A tryptophan set in a helix, with tyrosines and a phenylalanine on nearby loops, marks the binding site on this YHS domain-containing protein from Alphaproteobacteria. The binder is a nanobody, numbered sequentially rather than by an antibody scheme. None of the designs is made or tested, so all structures and binding effects are predictions.

Target: MNKATLAAAMLIGFASMGTAVPAVAAPVWAGLLGTEAAVGGYDSVSYFTGKPVVGDDRFTAQYKGASFKFANAANLAAFKADPDRYAPQYGGHCAWAAANNYRFAGDPKVWKIVDGKLYLNYNRDVQVKWERDIPGLVKKGDINWTTLGR

Starting nanobody: QVQLVESGGGLVQAGGSLRLSCAASGNISRYKEYGWYRQTPGSQRELVATIFLSGSSNAGNTNYVDSVKGRFTISGDNAKNTVYLQMSSLKPEDTAVYYCNLDQFYLGDRSTDSYWGQGTQVTVSS

Backbone model:
């Protein structure tokens, strides 16, 4: 590292659209700055009943560096007992993008349960692309996520 | 505000080769998927091959429909905003109008813009 870069006066954090510093990769998507609730604030357990709902600030758990919200105490307890079962695959990043070795945000309203696992996609158009070959793209995404998810 | 222009189609005998090109112009996104599709009269447009490209790299994930695996190769040149379809061992059933597609992705608002070229005819004689 160059000593000249240590002397630079920089605004901390938030206005630096022109900086060369890439966003730090996070295992769970929590917004561009990493400060938002996981899954867009949706209750990740509720997907497994087929009716996803927005979580409540009273019922939260930390998992892989992100805050998950739940609609009720029962869903919070279920998540705490088996978070890997109920957390979305790829940390709630787009499944299609993971298959293409890249991170896009997943949309909490664009989802599918496959083999008991929750997947999100970037939008409905991308969900259609992913649905063309779910087994093949899940296989690629799972392989790629061993590196992307770090 | 994006335009796609295909070229390289034509008439070729079975067993021959053609190389299709698709040049994109306008405001091209950092994150994109190019695709080649084909269509015969009376049928729906079908996917042939895709390549996902990000940043300035020409190395991207490719996908092919089974009927063209081993015979067709999709590749990209990000510096030229151009995608290619190298077609080899052509068969009469490959006869179709070939269309270039570009899907562009914008981080932040999760939108996709989709663009299509006018198509180029490929005719494979037996």
């Amino acid at each position: 590292m160059n000593k000249a870069t240590l002397a630079a006066a920089m605004l901390i954090g938030f206005a630096s659209m022109g900086t060369a510093v890439p966003a730090v990769a996070a295992p769970v998507w929590a917004g561009l700055l990493g400060t938002e609730a996981a899954v867009g604030g949706y209750d990740s357990v509720s997907y497994f009943t087929g009716k996803p709902v927005v979580g409540d600030d009273r019922f939260t758990a930390q998992y892989k560096g992100a805050s998950f919200k739940f609609a009720n105490a029962a869903n919070l307890a279920a998540f705490k007992a088996d978070p890997d079962r109920y957390a979305p695959q790829y940390g709630g990043h787009c499944a299609w993008a993971a298959a293409n070795n890249y991170r896009f945000a997943g949309d909490p309203k664009v989802w599918k349960i496959v083999d008991g696992k929750l997947y999100l996609n970037y939008n409905r158009d991308v969900q259609v692309k992913w649905e063309r070959d779910i087994p093949g793209l899940v296989k690629k995404g799972d392989i790629n996520w061993t590196t992307l998810g770090r | 505000q994006v335009q796609l222009v295909e070229s390289g189609g034509g008439l070729v005998q079975a067993g021959g080769s053609l190389r299709l090109s698709c040049a994109a112009s306008g405001n091209i996104s950092r994150y994109k998927e190019y695709g080649w599709y084909r269509q015969t009269p009376g049928s729906q447009r079908e996917l042939v091959a895709t390549i996902f490209l990000s940043g300035s790299s020409n190395a991207g994930n490719t996908n092919y429909v089974d009927s063209v695996k081993g015979r067709f190769t999709i590749s990209g040149d990000n510096a030229k905003n151009t995608v290619y379809l190298q077609m080899s061992s052509l068969k009469p059933e490959d006869t179709a109008v070939y269309y270039c597609n570009l899907d562009q992705f914008y981080l932040g608002d999760r939108s996709t813009d989709s663009y299509w070229g006018q198509g180029t005819q490929v005719t494979v004689s037996s």

That tryptophan is the target's W96, and the binder's E33 (CDR1), F52 (CDR2) and F105 (CDR3) all rest against it. Each trial makes one or more swaps in the running best, which at first is the starting nanobody.

Is S54W/T112I a gain-of-affinity change? Prediction: no, affinity drops sharply, and no reliable pose emerges. Originally, S54 in CDR2 touches the target's Y102, and T112 in CDR3 hydrogen-bonds to the target's N123. Tryptophan adds considerable bulk and isoleucine removes a hydroxyl, but this trial cannot separate their effects.

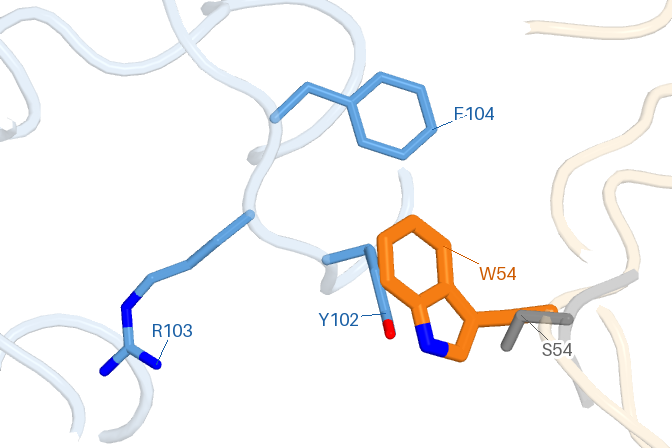
S54W (old side chain gray, new orange) is overlaid on the earlier pose beside the target's Y102, R103 and F104 (blue). In every panel, a dashed line is a polar contact in that particular model; the text goes by what most predictions agree on, which may be fewer bonds.

Does the F105L/R110N variant enhance binding? Prediction: no, it greatly reduces binding and leaves the pose uncertain. The binder's F105 normally nestles among the target's W96, F104, Y122, V126 and K129, while R110, also in CDR3, forms a salt bridge with the target's D107. Losing the ring, the charge or both could be responsible.

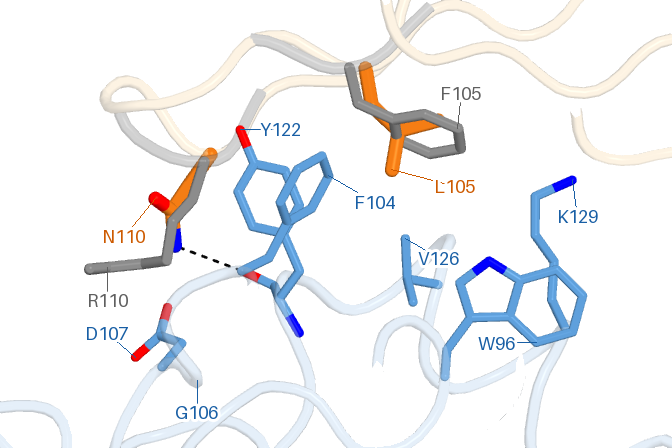
F105L and R110N appear with the target's W96, F104, D107 and Y122.

How does F52L/R110E/T112E compare with the running best? Prediction: it falls far short, with no dependable pose. Leucine replaces a ring lying against the target's W96, N100, Y102 and F104. The glutamates bring negative charge where the binder meets the target's D107 and N123, and repulsion from that aspartate may contribute.

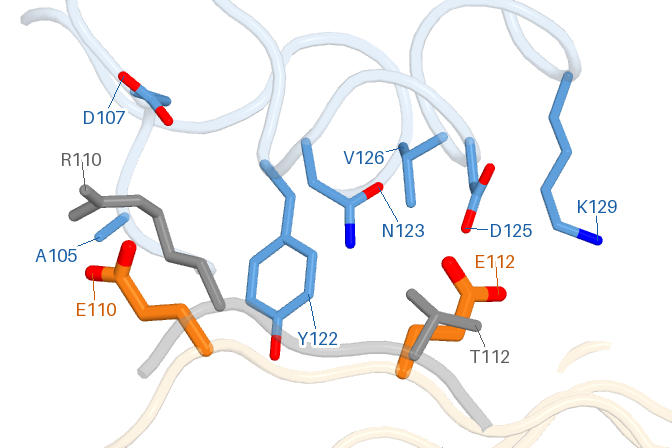
R110E and T112E are overlaid on the earlier pose near the target's D107, Y122 and N123.

True or false: F52L alone would boost affinity. Prediction: false; affinity goes down steeply, and the pose is again uncertain. Leucine is still hydrophobic, so the target's aromatic cluster around W96 seems to suit the broad, flat face of phenylalanine. This swap could by itself account for the previous result.

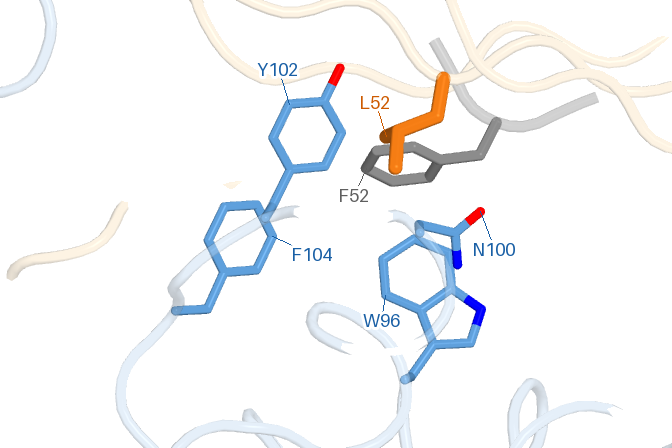
F52L is shown with the target's W96, N100, Y102 and F104.

Is binding better after F105Y, or not? Prediction: not better; about the same, so F105 stays. Tyrosine still lies against the target's W96, Y122 and V126 and hydrogen-bonds to its K129, but loses touch with its F104. Small gains and losses may cancel.

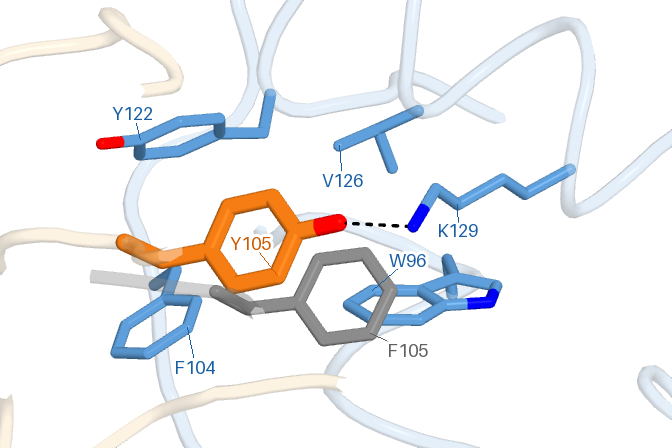
F105Y appears among the target's W96, F104, Y122, V126 and K129.

Does S54A improve or worsen binding? Prediction: it improves it, and the variant becomes the running best. Both residues touch the target's Y102, so the contacts offer no clear explanation. A plain methyl group may suit that ring better than a hydroxyl-bearing side chain.

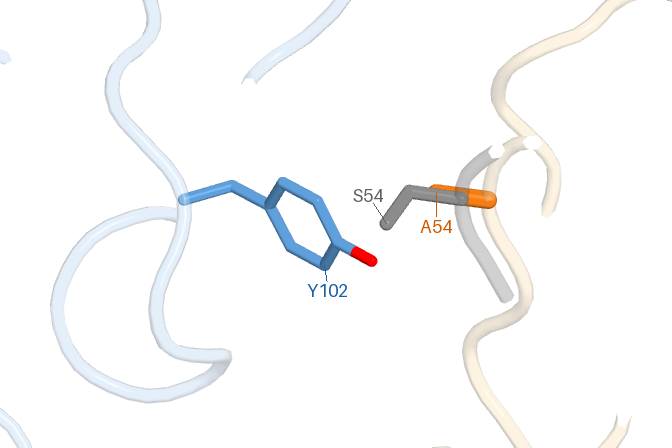
S54A is shown beside the target's Y102.

Is E33V a gain-of-affinity swap? Prediction: no, it cuts affinity severely, and the binder cannot be placed reliably. The glutamate rests on the target's W96 and forms a salt bridge with its K129. Valine is shorter and uncharged, which suggests that reach, charge or both matter here.

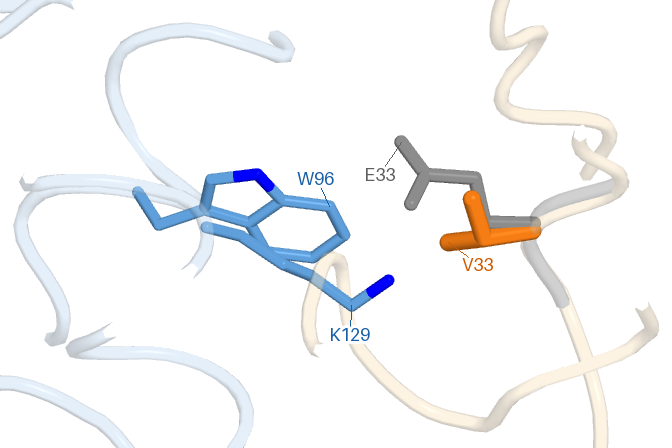
E33V is overlaid on the earlier pose with the target's W96 and K129.

Does L107P/D113K, both in CDR3, enhance binding? Prediction: yes, and both swaps are carried forward. Proline keeps leucine's contact with the target's F104, and neither residue at binder position 113 touches the target consistently. The binder's N63 even loses a hydrogen bond to the target's K140. A stiffer loop or the charge reversal might help, but neither is tested alone.

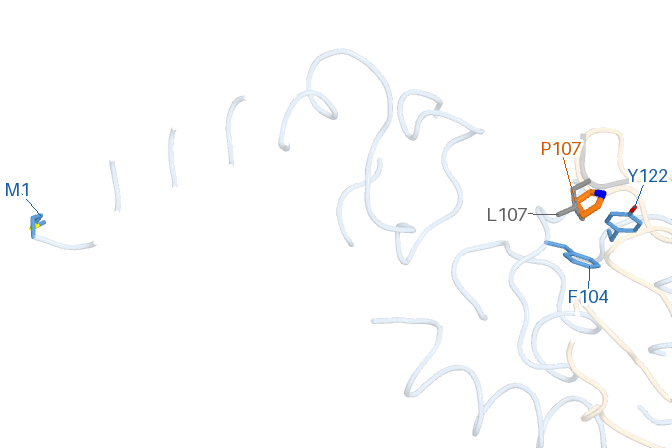
L107P appears with the target's F104 and Y122.

How does D103V/Y106F, also in CDR3, compare with the running best? Prediction: it falls far short. Valine only grazes the target's K129, with which aspartate forms a salt bridge, and the binder's F105 loses contact with that lysine too. Binder position 106 keeps its backbone hydrogen bond to the target's Y122. The missing charge is the likelier cause, though unproven.

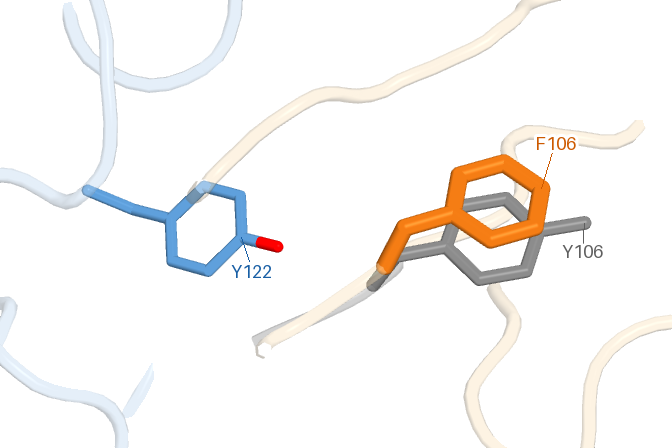
Y106F is shown beside the target's Y122.

True or false: F52P/D103N/F105G would boost affinity. Prediction: false; affinity plunges, and no convincing pose remains. Both binder rings that contact the target's W96 disappear, along with a negative charge facing its K129. Any of these losses might suffice.

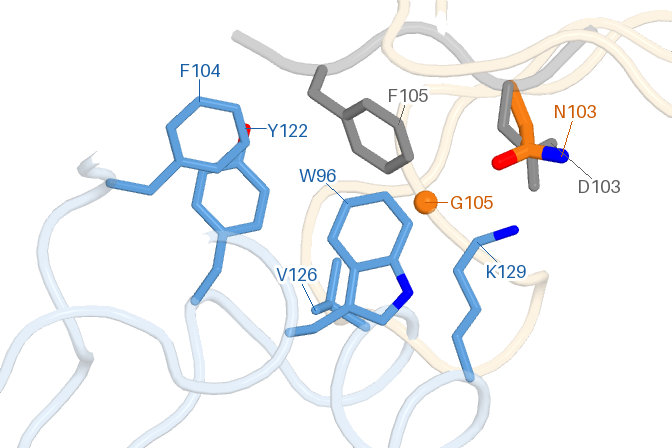
F105G and D103N are overlaid on the earlier pose with the target's W96, F104, Y122 and K129.

Is binding better after Y106W, or not? Prediction: it is worse. The backbone hydrogen bond to the target's Y122 survives, and the larger ring finds no new partner. The contacts leave the decline unexplained.

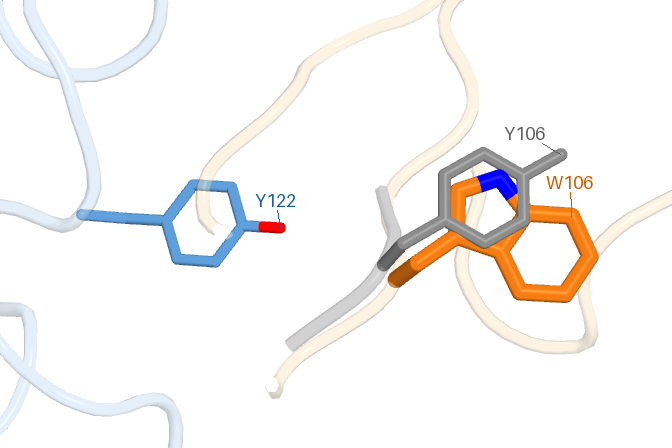
Y106W appears beside the target's Y122, with the old binder laid onto the new pose.

Does R110I/S111Y/T112H improve or worsen binding? Prediction: it worsens it, and the pose shifts. Isoleucine gives up the salt bridge to the target's D107 and settles against its W29, L32, A105 and Y122. Binder positions 111 and 112 lose their hydrogen bonds to the target's Y122 and N123; the new tyrosine makes only glancing contact, and histidine leans on Y122. The added packing apparently fails to replace this polar network.

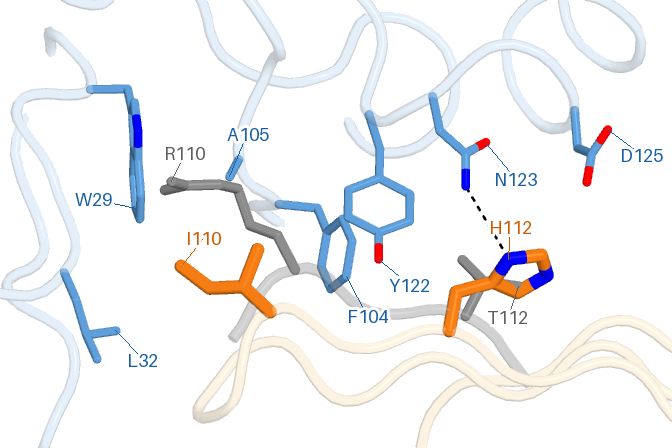
R110I and T112H appear near the target's W29, L32, Y122 and N123, with the old binder laid onto the new pose.

Is Y31M/E33M, in CDR1, a gain-of-affinity change? Prediction: no, affinity falls heavily, with no trustworthy pose. Flexible, neutral methionines replace a ring lying on the target's Y102 and F104 and an acid paired with its K129. The result echoes E33V, although Y31M may add to it.

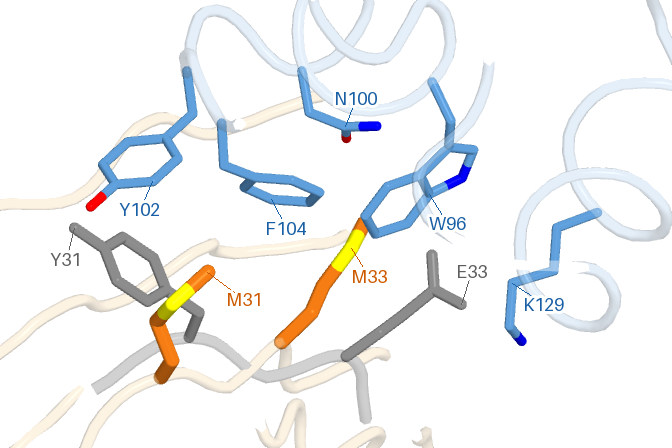
Y31M and E33M are shown with the target's W96, Y102, F104 and K129.

Does E33W/A54F/R110K enhance binding? Prediction: no, it reduces binding drastically, and the binder's placement is unresolved. Tryptophan cannot form a salt bridge with the target's K129, and phenylalanine may crowd its Y102. Lysine keeps a positive charge for the target's D107, but these companion swaps obscure whether it can replace arginine.

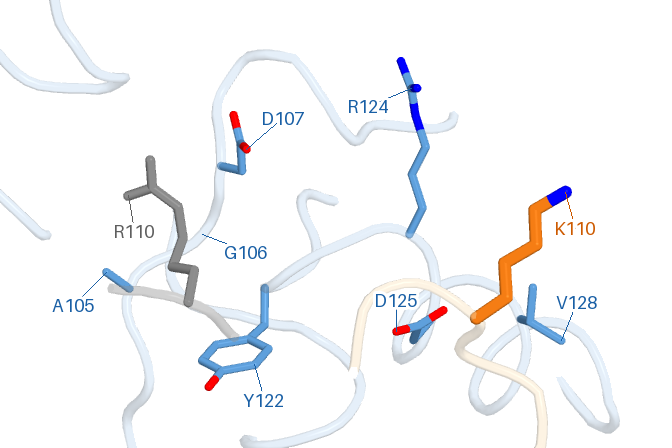
R110K is overlaid on the earlier pose near the target's D107 and Y122.

How does Y31F/F52S/Y106N compare with the running best? Prediction: it falls short, though it keeps a defined pose. The binder's F31 extends its contacts to the target's W96 and A97, and N106 retains the backbone bond to the target's Y122. S52 touches the target's W96 and hydrogen-bonds to its N100, but no longer reaches its Y102. F31 may partly cover for the missing ring, which could explain a milder loss than with F52L.

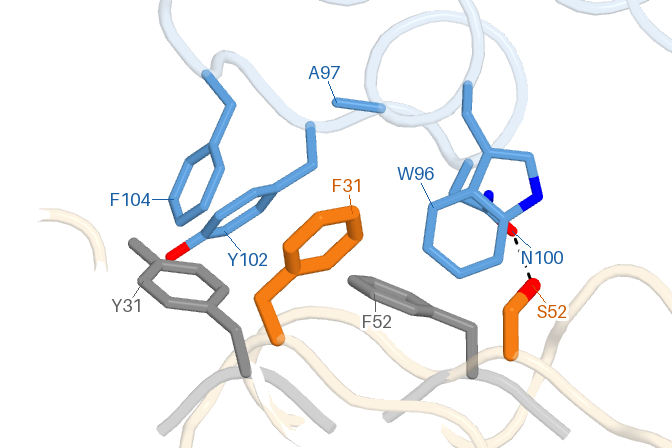
Y31F and F52S appear with the target's W96, A97, N100, Y102 and F104.

True or false: A54V would boost affinity. Prediction: false; affinity stays about level, and alanine is kept. Valine touches the target's Y102 just as alanine does, suggesting room for a slightly larger nonpolar group but no reward for it.

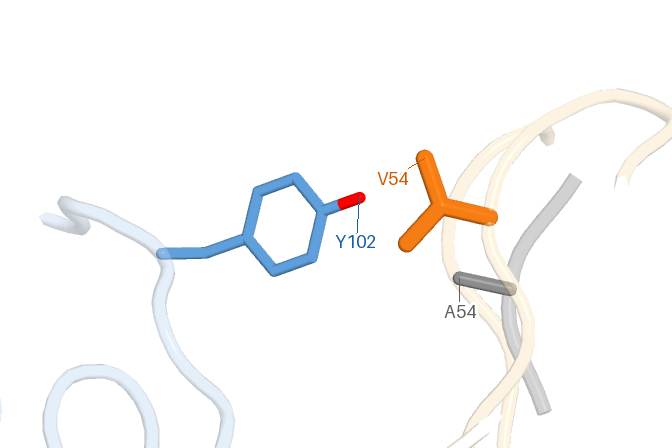
A54V is shown beside the target's Y102.

Is binding better after L53Y, or not? Prediction: better, yes, and it joins the running best. Neither residue at this CDR2 position makes lasting contact with the target, so the effect is probably indirect. The binder's Y31 gains a hydrogen bond to the target's Y102, while E33 and F52 regain contact with the target's W96 and F104, respectively. These gains may outweigh the hydrogen bonds that the binder's N61 loses.

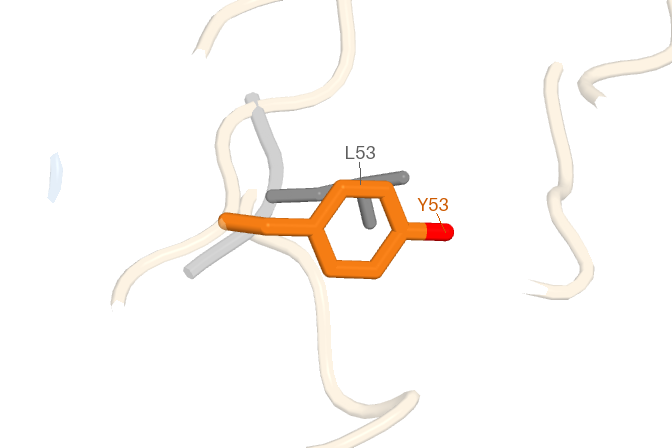
L53Y is shown with no target residue close enough to draw.

Does Y106F/G108R/T112I improve or worsen binding? Prediction: it improves it, and all three swaps are kept. The binder's F106 retains the backbone bond to the target's Y122, and position 108 still has no stable partner. I112 trades the hydrogen bond to the target's N123 for light contact with a patch that includes its Y122 and V126. No single swap can be credited, but Y106F and T112I are evidently tolerated here, which points toward D103V and S54W in the earlier losses.

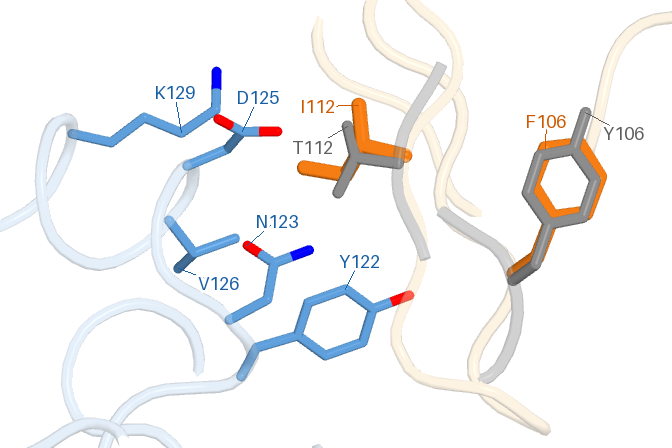
T112I and Y106F appear with the target's Y122, N123, D125, V126 and K129.

The overall best design carries L53Y/S54A/Y106F/L107P/G108R/T112I/D113K. It has a confidently modelled interface and is predicted to bind far better than the starting nanobody.

Final nanobody: QVQLVESGGGLVQAGGSLRLSCAASGNISRYKEYGWYRQTPGSQRELVATIFYAGSSNAGNTNYVDSVKGRFTISGDNAKNTVYLQMSSLKPEDTAVYYCNLDQFFPRDRSIKSYWGQGTQVTVSS

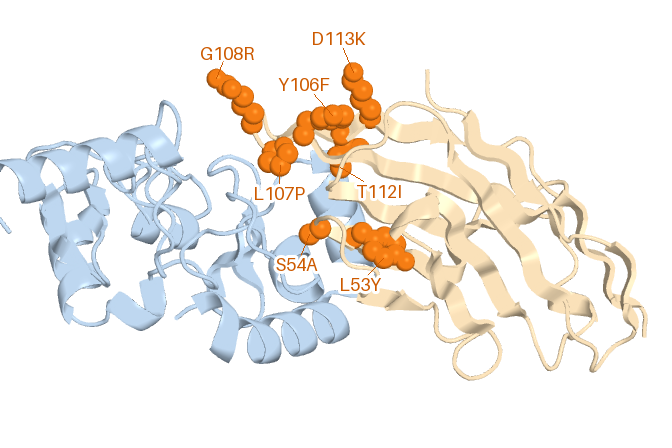
The final complex shows the target in pale blue, the binder in pale orange and the changed side chains as orange spheres.

For this target, the predictions favor aromatic rings surrounded by matched charges. The binder's Y31, F52 and F105 cover the target's W96, Y102, F104 and Y122, and tyrosine serves about equally well at binder position 105. The binder's acidic E33 and D103 pair with the target's K129, and its basic R110 with the target's D107. Single swaps support F52 and E33 most directly, while the case for Y31, D103 and R110 rests on contacts and combined swaps.

Around this core, the predictions favor a small nonpolar side chain at binder position 54, tyrosine at 53, and CDR3 backbone hydrogen bonds to the target's Y122 and N123. They argue against removing the central rings, neutralizing the salt bridges, or placing tryptophan at binder position 106, and probably against a large ring at 54.